Fitting an antibody to the helix and strand face of KaiB

How can an antibody grip a surface where oily side chains lie among charges and exposed backbone? Covering the nonpolar parts releases water, but any polar group buried along the way needs a new partner. That is the problem posed by this site on the circadian clock protein KaiB. The binder is an antibody Fv, with VH and VL each numbered sequentially along the chain shown. All structures and effects on binding here are a model's predictions, not measurements.

Target: MKQQDLNSEKKPKEKQKKSDKDKWILRLYVAGQTPKAVTAFDNLTKICEDQLKGKYAIEVIDLMKNPQLGAADQIFALPTLVRKLPVPVRKIIGDLSNTERVLIGLDLRPAE

Starting design: VH: EVQLQQSGPVLVKPGASVKISCKASGYTSTDDFMHWVRQSNGKSLEWIGRIDIENGKPSYKHNFKDKASLTVDKSSSTAYMELHSLTSEDSAVYYCARGAFEYWGQGTTLTVSS VL: QAVVTQESALTTSPGETVTLTCRSSTGAVGNKHIVNWVQEKPDHLFTGLIAGTDNRLPGVPARFSGSLIGDKAALTITGAQTEDEAIYFCALLHAGVWVFGGGTKLTVL

At the start, VH F33 rests against target P35 and V38, and VL I34 against target F41. VH R50 and VL K32 form salt bridges with target D42 and E49, respectively. Each trial alters the best design so far, called the incumbent.

Problem: Is VL N31D worth making?

Solution: Probably, yes; a gain in binding is predicted. In CDR-L1, the asparagine hydrogen bonds to the backbone of target Y56 and I58 and touches A57. Aspartate gives up the Y56 bond, keeps the I58 bond and nestles against both A57 and I58. A carboxylate accepts hydrogen bonds well and may suit this strand edge. The change joins the incumbent.

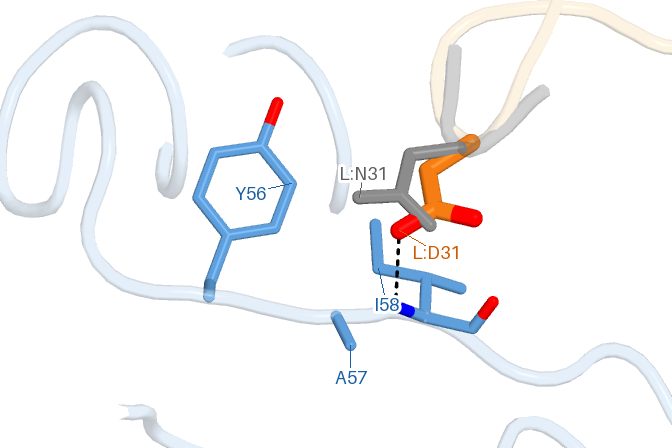
VL N31D beside target Y56, A57 and I58, with the old side chain gray, the new one orange and target residues blue. In every panel, a dashed line is a polar contact in that particular model; a bond that most other predictions lack is treated as absent in the text.

Problem: How does the VL G52I variant bind compared with the incumbent?

Solution: Much more weakly, by prediction. The CDR-L2 glycine only grazes target Q33, and with isoleucine the model cannot place the binder reliably. Added bulk may be hard to accommodate in this design, but there are no dependable contacts to show why. Glycine stays.

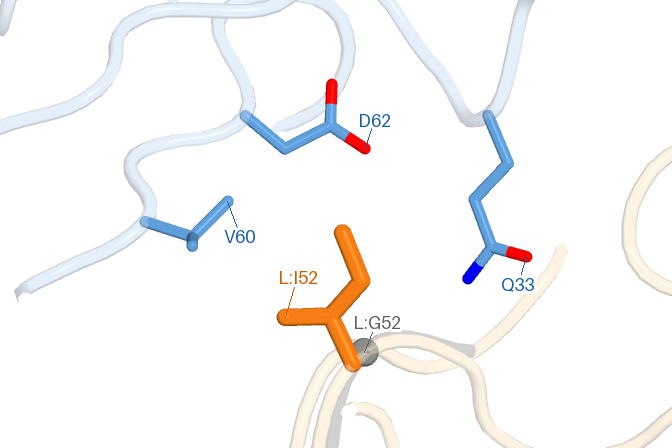
VL G52I laid onto the earlier design's pose, with target Q33, V60 and D62.

Problem: What is the impact of VL A95V on binding?

Solution: Negative, most likely. The CDR-L3 alanine just brushes target D42, and valine finds no consistent partner in this setting. So small a loss of contact does not really explain the decline. The incumbent stands.

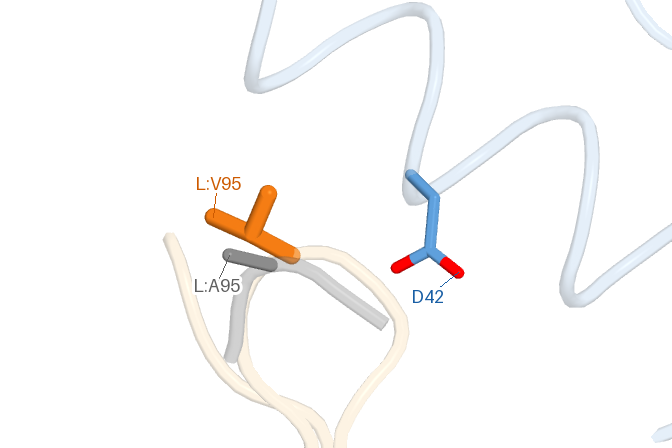
VL A95V near target D42.

Problem: Is VH D52I + VL G52I worth making?

Solution: Probably, since binding is predicted to improve. In CDR-H2, isoleucine replaces a charged neighbor of target P35 with a nonpolar one, a natural match for a proline ring. The VL isoleucine now lies against target Q33, V60 and D62, with a backbone hydrogen bond to Q33. VL N55 gains a bond to target D62, VL W98 meets Q33, and VH F33 reaches T34. VH D31 leaves target T34, and VH R50 loses its bridge to D42.

Because VL G52I fares badly alone, the VH change appears to make it workable, though VH D52I is never tested by itself. Both are carried forward.

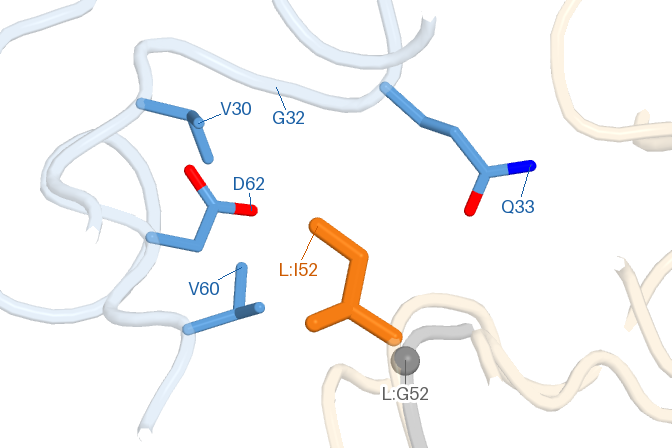
VL G52I with target V30, G32, Q33, V60 and D62.

Problem: How does the VH A100Q variant compare with the incumbent?

Solution: It is predicted to bind far more weakly. Both residues contact target Q33 from CDR-H3. With glutamine, a backbone hydrogen bond to Q33 appears at VH G99 but vanishes at VL I52, and VL D31 loses its snug contact with target I58. The longer side chain may crowd Q33 and shift the fit. Alanine stays.

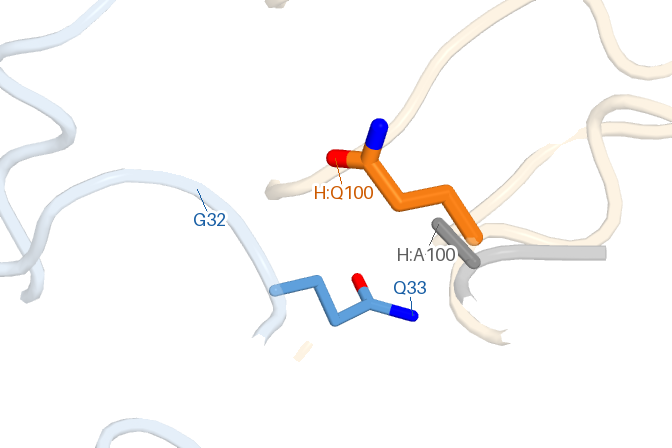
VH A100Q with target G32 and Q33.

Problem: What impact does VL I34Y have?

Solution: A strongly negative one, most likely. This CDR-L1 isoleucine leans on target F41. Tyrosine keeps that contact, reaches Q33 and V38, and hydrogen bonds to the G32 backbone, while VL H33 picks up target I58 and V60. However, VL D31 loses target A57 and its bond to I58, and VH F33 loses T34. The ring seems to win its contacts by displacing better ones, so it is not kept.

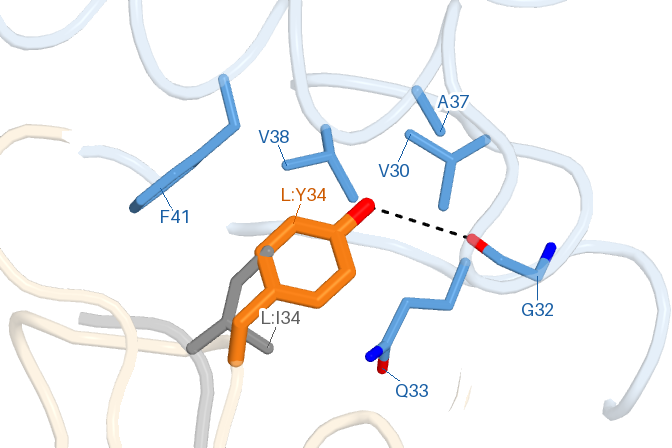
VL I34Y among target V30, G32, Q33, A37, V38 and F41.

Problem: Is VH F33P worth making?

Solution: Probably not; a steep fall in binding is predicted. The CDR-H1 phenylalanine covers target T34, P35 and V38, and with proline no trustworthy arrangement emerges. Proline lacks that broad surface and may also distort the backbone. The incumbent is unchanged.

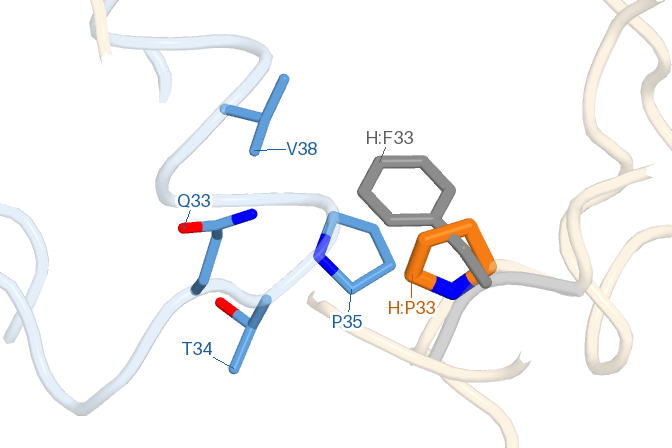
VH F33P laid onto the earlier design's pose, with target Q33, T34, P35 and V38.

Problem: How does the VL D54N variant bind compared with the incumbent?

Solution: About equally well, the model predicts. The CDR-L2 aspartate makes a salt bridge and a backbone hydrogen bond with target K65. Asparagine holds neither, and VL R56 ends up near the like charge of that lysine. The pairing evidently adds little, perhaps because water competes for it. Aspartate remains.

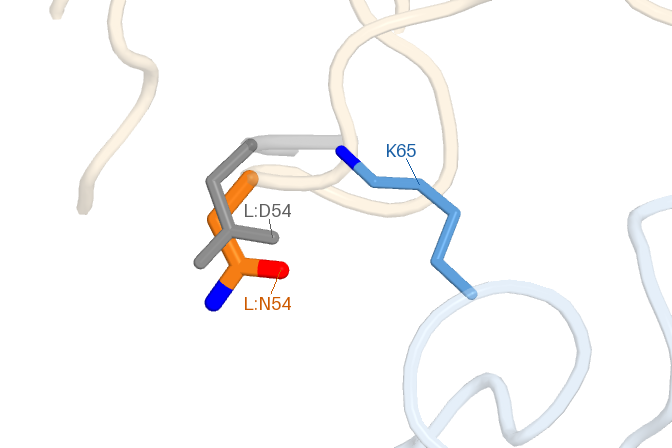
VL D54N near target K65.

Problem: What is the impact of VL D31N + VL K32H?

Solution: Very negative, most likely. The restored asparagine only skims target I58, losing the backbone bond and the A57 contact. Histidine, shorter than lysine and mostly neutral, gives up the bridge to target E49 and lightly brushes F41 and I58. VL G96 also loses its bond to target D42. CDR-L1 appears to loosen, but the cost cannot be divided between the changes. Neither is kept.

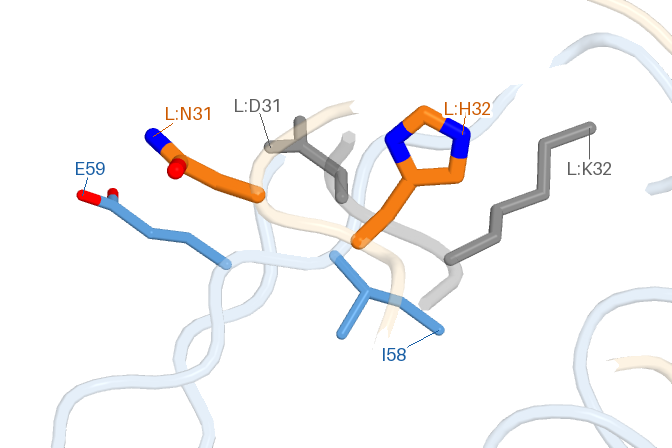
VL D31N + VL K32H with target I58 and E59, the old binder laid onto the new pose.

Problem: Is VL A95R worth making?

Solution: Not for binding, as no real change is expected. Alanine grazes target D42, and arginine grazes D42 and E49 without forming a salt bridge. Merely putting a positive charge near acids seems insufficient, and the incumbent holds.

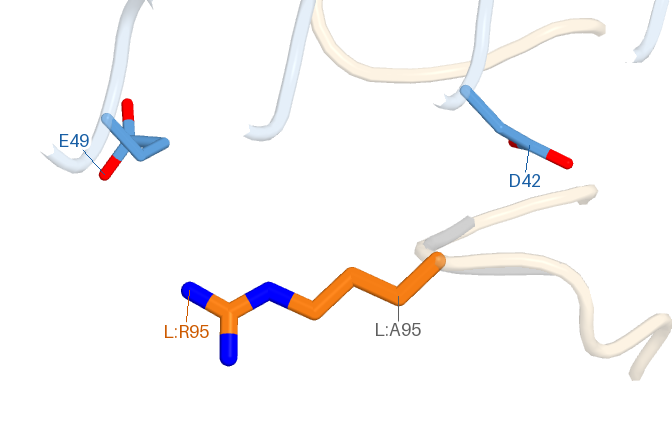
VL A95R near target D42 and E49.

Problem: How does the VH G99R variant compare with the incumbent?

Solution: It is predicted to bind more weakly. The CDR-H3 glycine has no lasting contact with the target. Arginine reaches target T34, as VH D31 now does, but VL I52 loses its backbone bond to Q33. Extra bulk here may disturb the seating of that target loop. Glycine is retained.

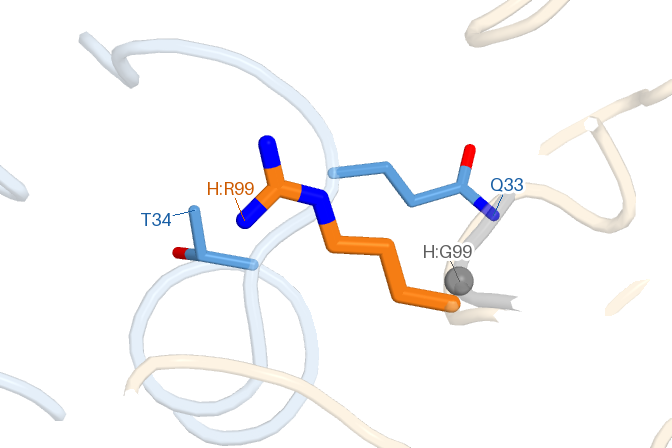
VH G99R with target Q33 and T34.

Problem: What impact does VH F33W + VL L93I have?

Solution: Most likely a large negative one. Tryptophan keeps target P35 and V38 but cedes T34 to VH D31, and VH I52 comes off P35. In CDR-L3, leucine lightly touches target V38, F41 and D42, whereas isoleucine brushes only V38. The larger ring may crowd its neighbor, though either change could be responsible. Both are dropped.

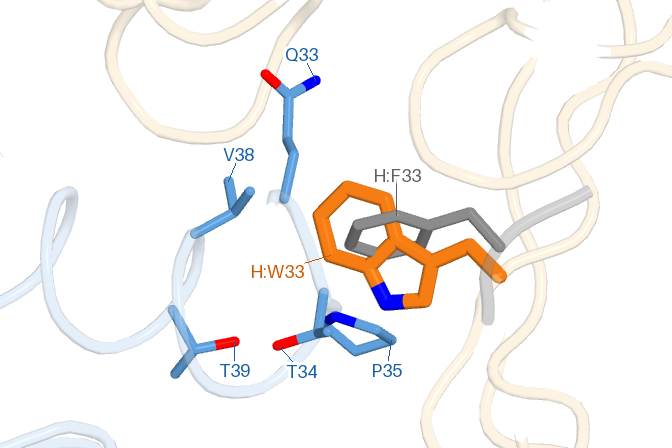
VH F33W with target Q33, T34, P35, V38 and T39.

Problem: Is VH F33L worth making?

Solution: Probably not, as binding is predicted to drop sharply. Leucine holds target P35 but lets go of T34 and V38. Farther off, VL K32 no longer lies along target E49, and VL I52 loses its bond to Q33. Being nonpolar is apparently not enough; the size and flat shape of phenylalanine seem to matter. It stays.

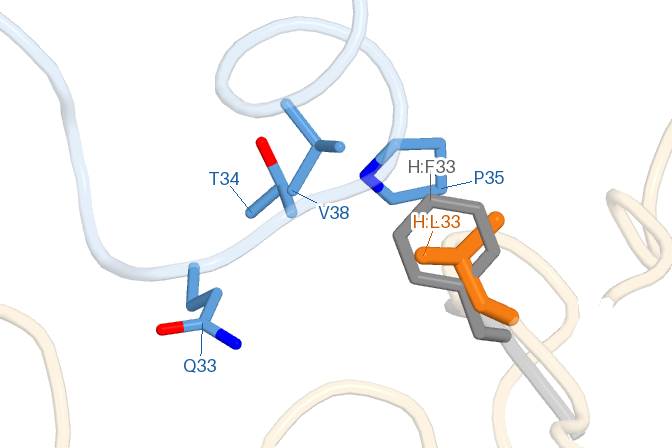
VH F33L with target Q33, T34, P35 and V38.

Problem: How does the VL G96R variant bind compared with the incumbent?

Solution: Much the same, by prediction. The CDR-L3 glycine offers a backbone hydrogen bond to target D42. Arginine instead rests against D42 and bonds to N43, which looks like an even trade. The incumbent keeps glycine.

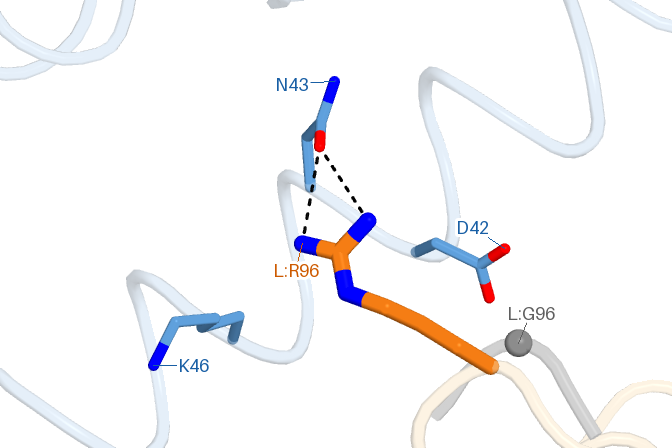
VL G96R with target D42, N43 and K46.

Problem: What is the impact of VH D32T + VL I52V?

Solution: Negative, most likely. In CDR-H1, threonine grazes target P35 just as aspartate does. Valine, a carbon smaller than isoleucine, keeps target V60 but loses D62 and Q33, backbone bond included. That suggests an underfilled space, although the VH change may contribute. Neither is carried forward.

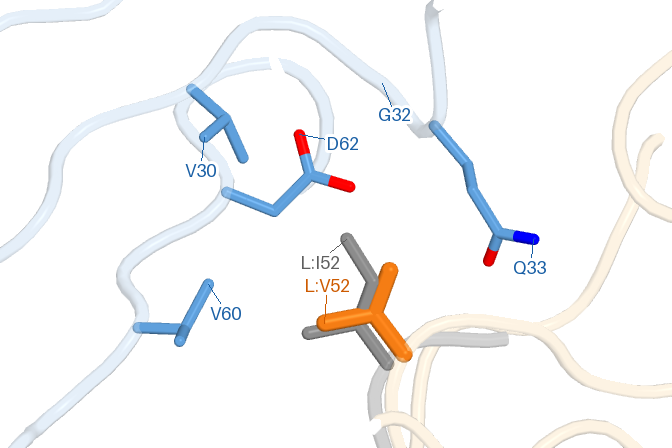
VL I52V with target V30, G32, Q33, V60 and D62.

Problem: Is VL A95V worth making in the present incumbent?

Solution: Probably, yes; tighter binding is predicted. Where alanine hardly meets target D42, valine settles against T45, K46 and E49, with a backbone hydrogen bond to T45. VL D31 gains a salt bridge with target K23 and trades its earlier I58 contacts for a bond between the backbones. VL K32 meets target Y56, while VH F33 releases T34.

The same change is unfavorable in the earlier trial, before the isoleucines arrive at VH 52 and VL 52. They presumably seat the antibody so that a compact, branched side chain can fit against the helix. Valine is kept.

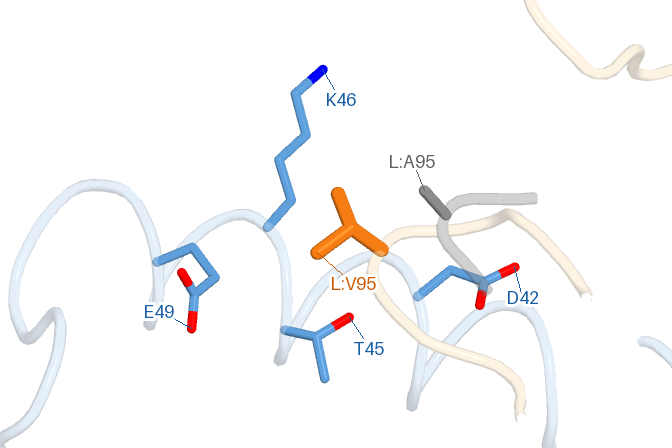
VL A95V with target D42, T45, K46 and E49.

The best design overall carries VH D52I + VL N31D + VL G52I + VL A95V. It is predicted to bind far better than the start, and the model is confident of its interface.

Final design: VH: EVQLQQSGPVLVKPGASVKISCKASGYTSTDDFMHWVRQSNGKSLEWIGRIIIENGKPSYKHNFKDKASLTVDKSSSTAYMELHSLTSEDSAVYYCARGAFEYWGQGTTLTVSS VL: QAVVTQESALTTSPGETVTLTCRSSTGAVGDKHIVNWVQEKPDHLFTGLIAITDNRLPGVPARFSGSLIGDKAALTITGAQTEDEAIYFCALLHVGVWVFGGGTKLTVL

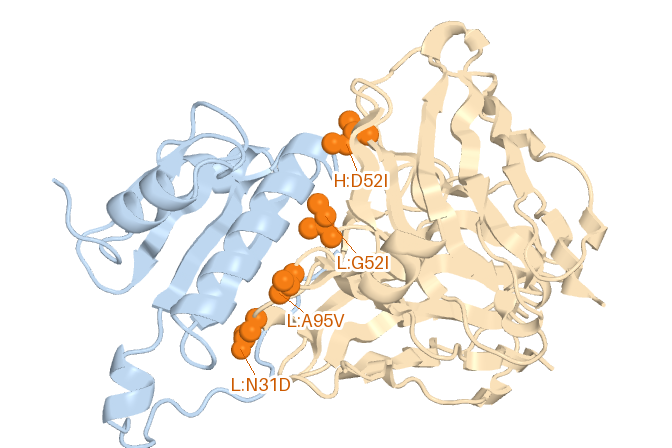
The whole final complex, with the target pale blue, the binder pale orange and side chains that differ from the start as orange spheres.

What, then, does this target want? The predictions favor closely sized nonpolar side chains: phenylalanine at VH 33 over target P35 and V38, and isoleucine at VL 34 against F41. They favor isoleucines at VH 52 and VL 52 together, the first on target P35 and the second across Q33, V60 and D62. With that pair in place, valine at VL 95 suits the helix around target T45.

Among polar contacts, the predictions favor aspartate at VL 31, beside the target's I58 backbone and K23. The final model also has VL N36 bonded to target Q33 and the bridge from VH R50 to D42 restored, though neither position is tested. The charge at VL 54 appears dispensable, and arginine at VL 95 or VL 96 brings no expected gain.

The predictions argue against enlarging VH G99, VH A100 or VL I34, all close to the target's Q33 loop, and against replacing VH F33. Additional contacts seem to help only when they suit the overall fit, so a change that fails in one design can merit another trial once the rest has shifted.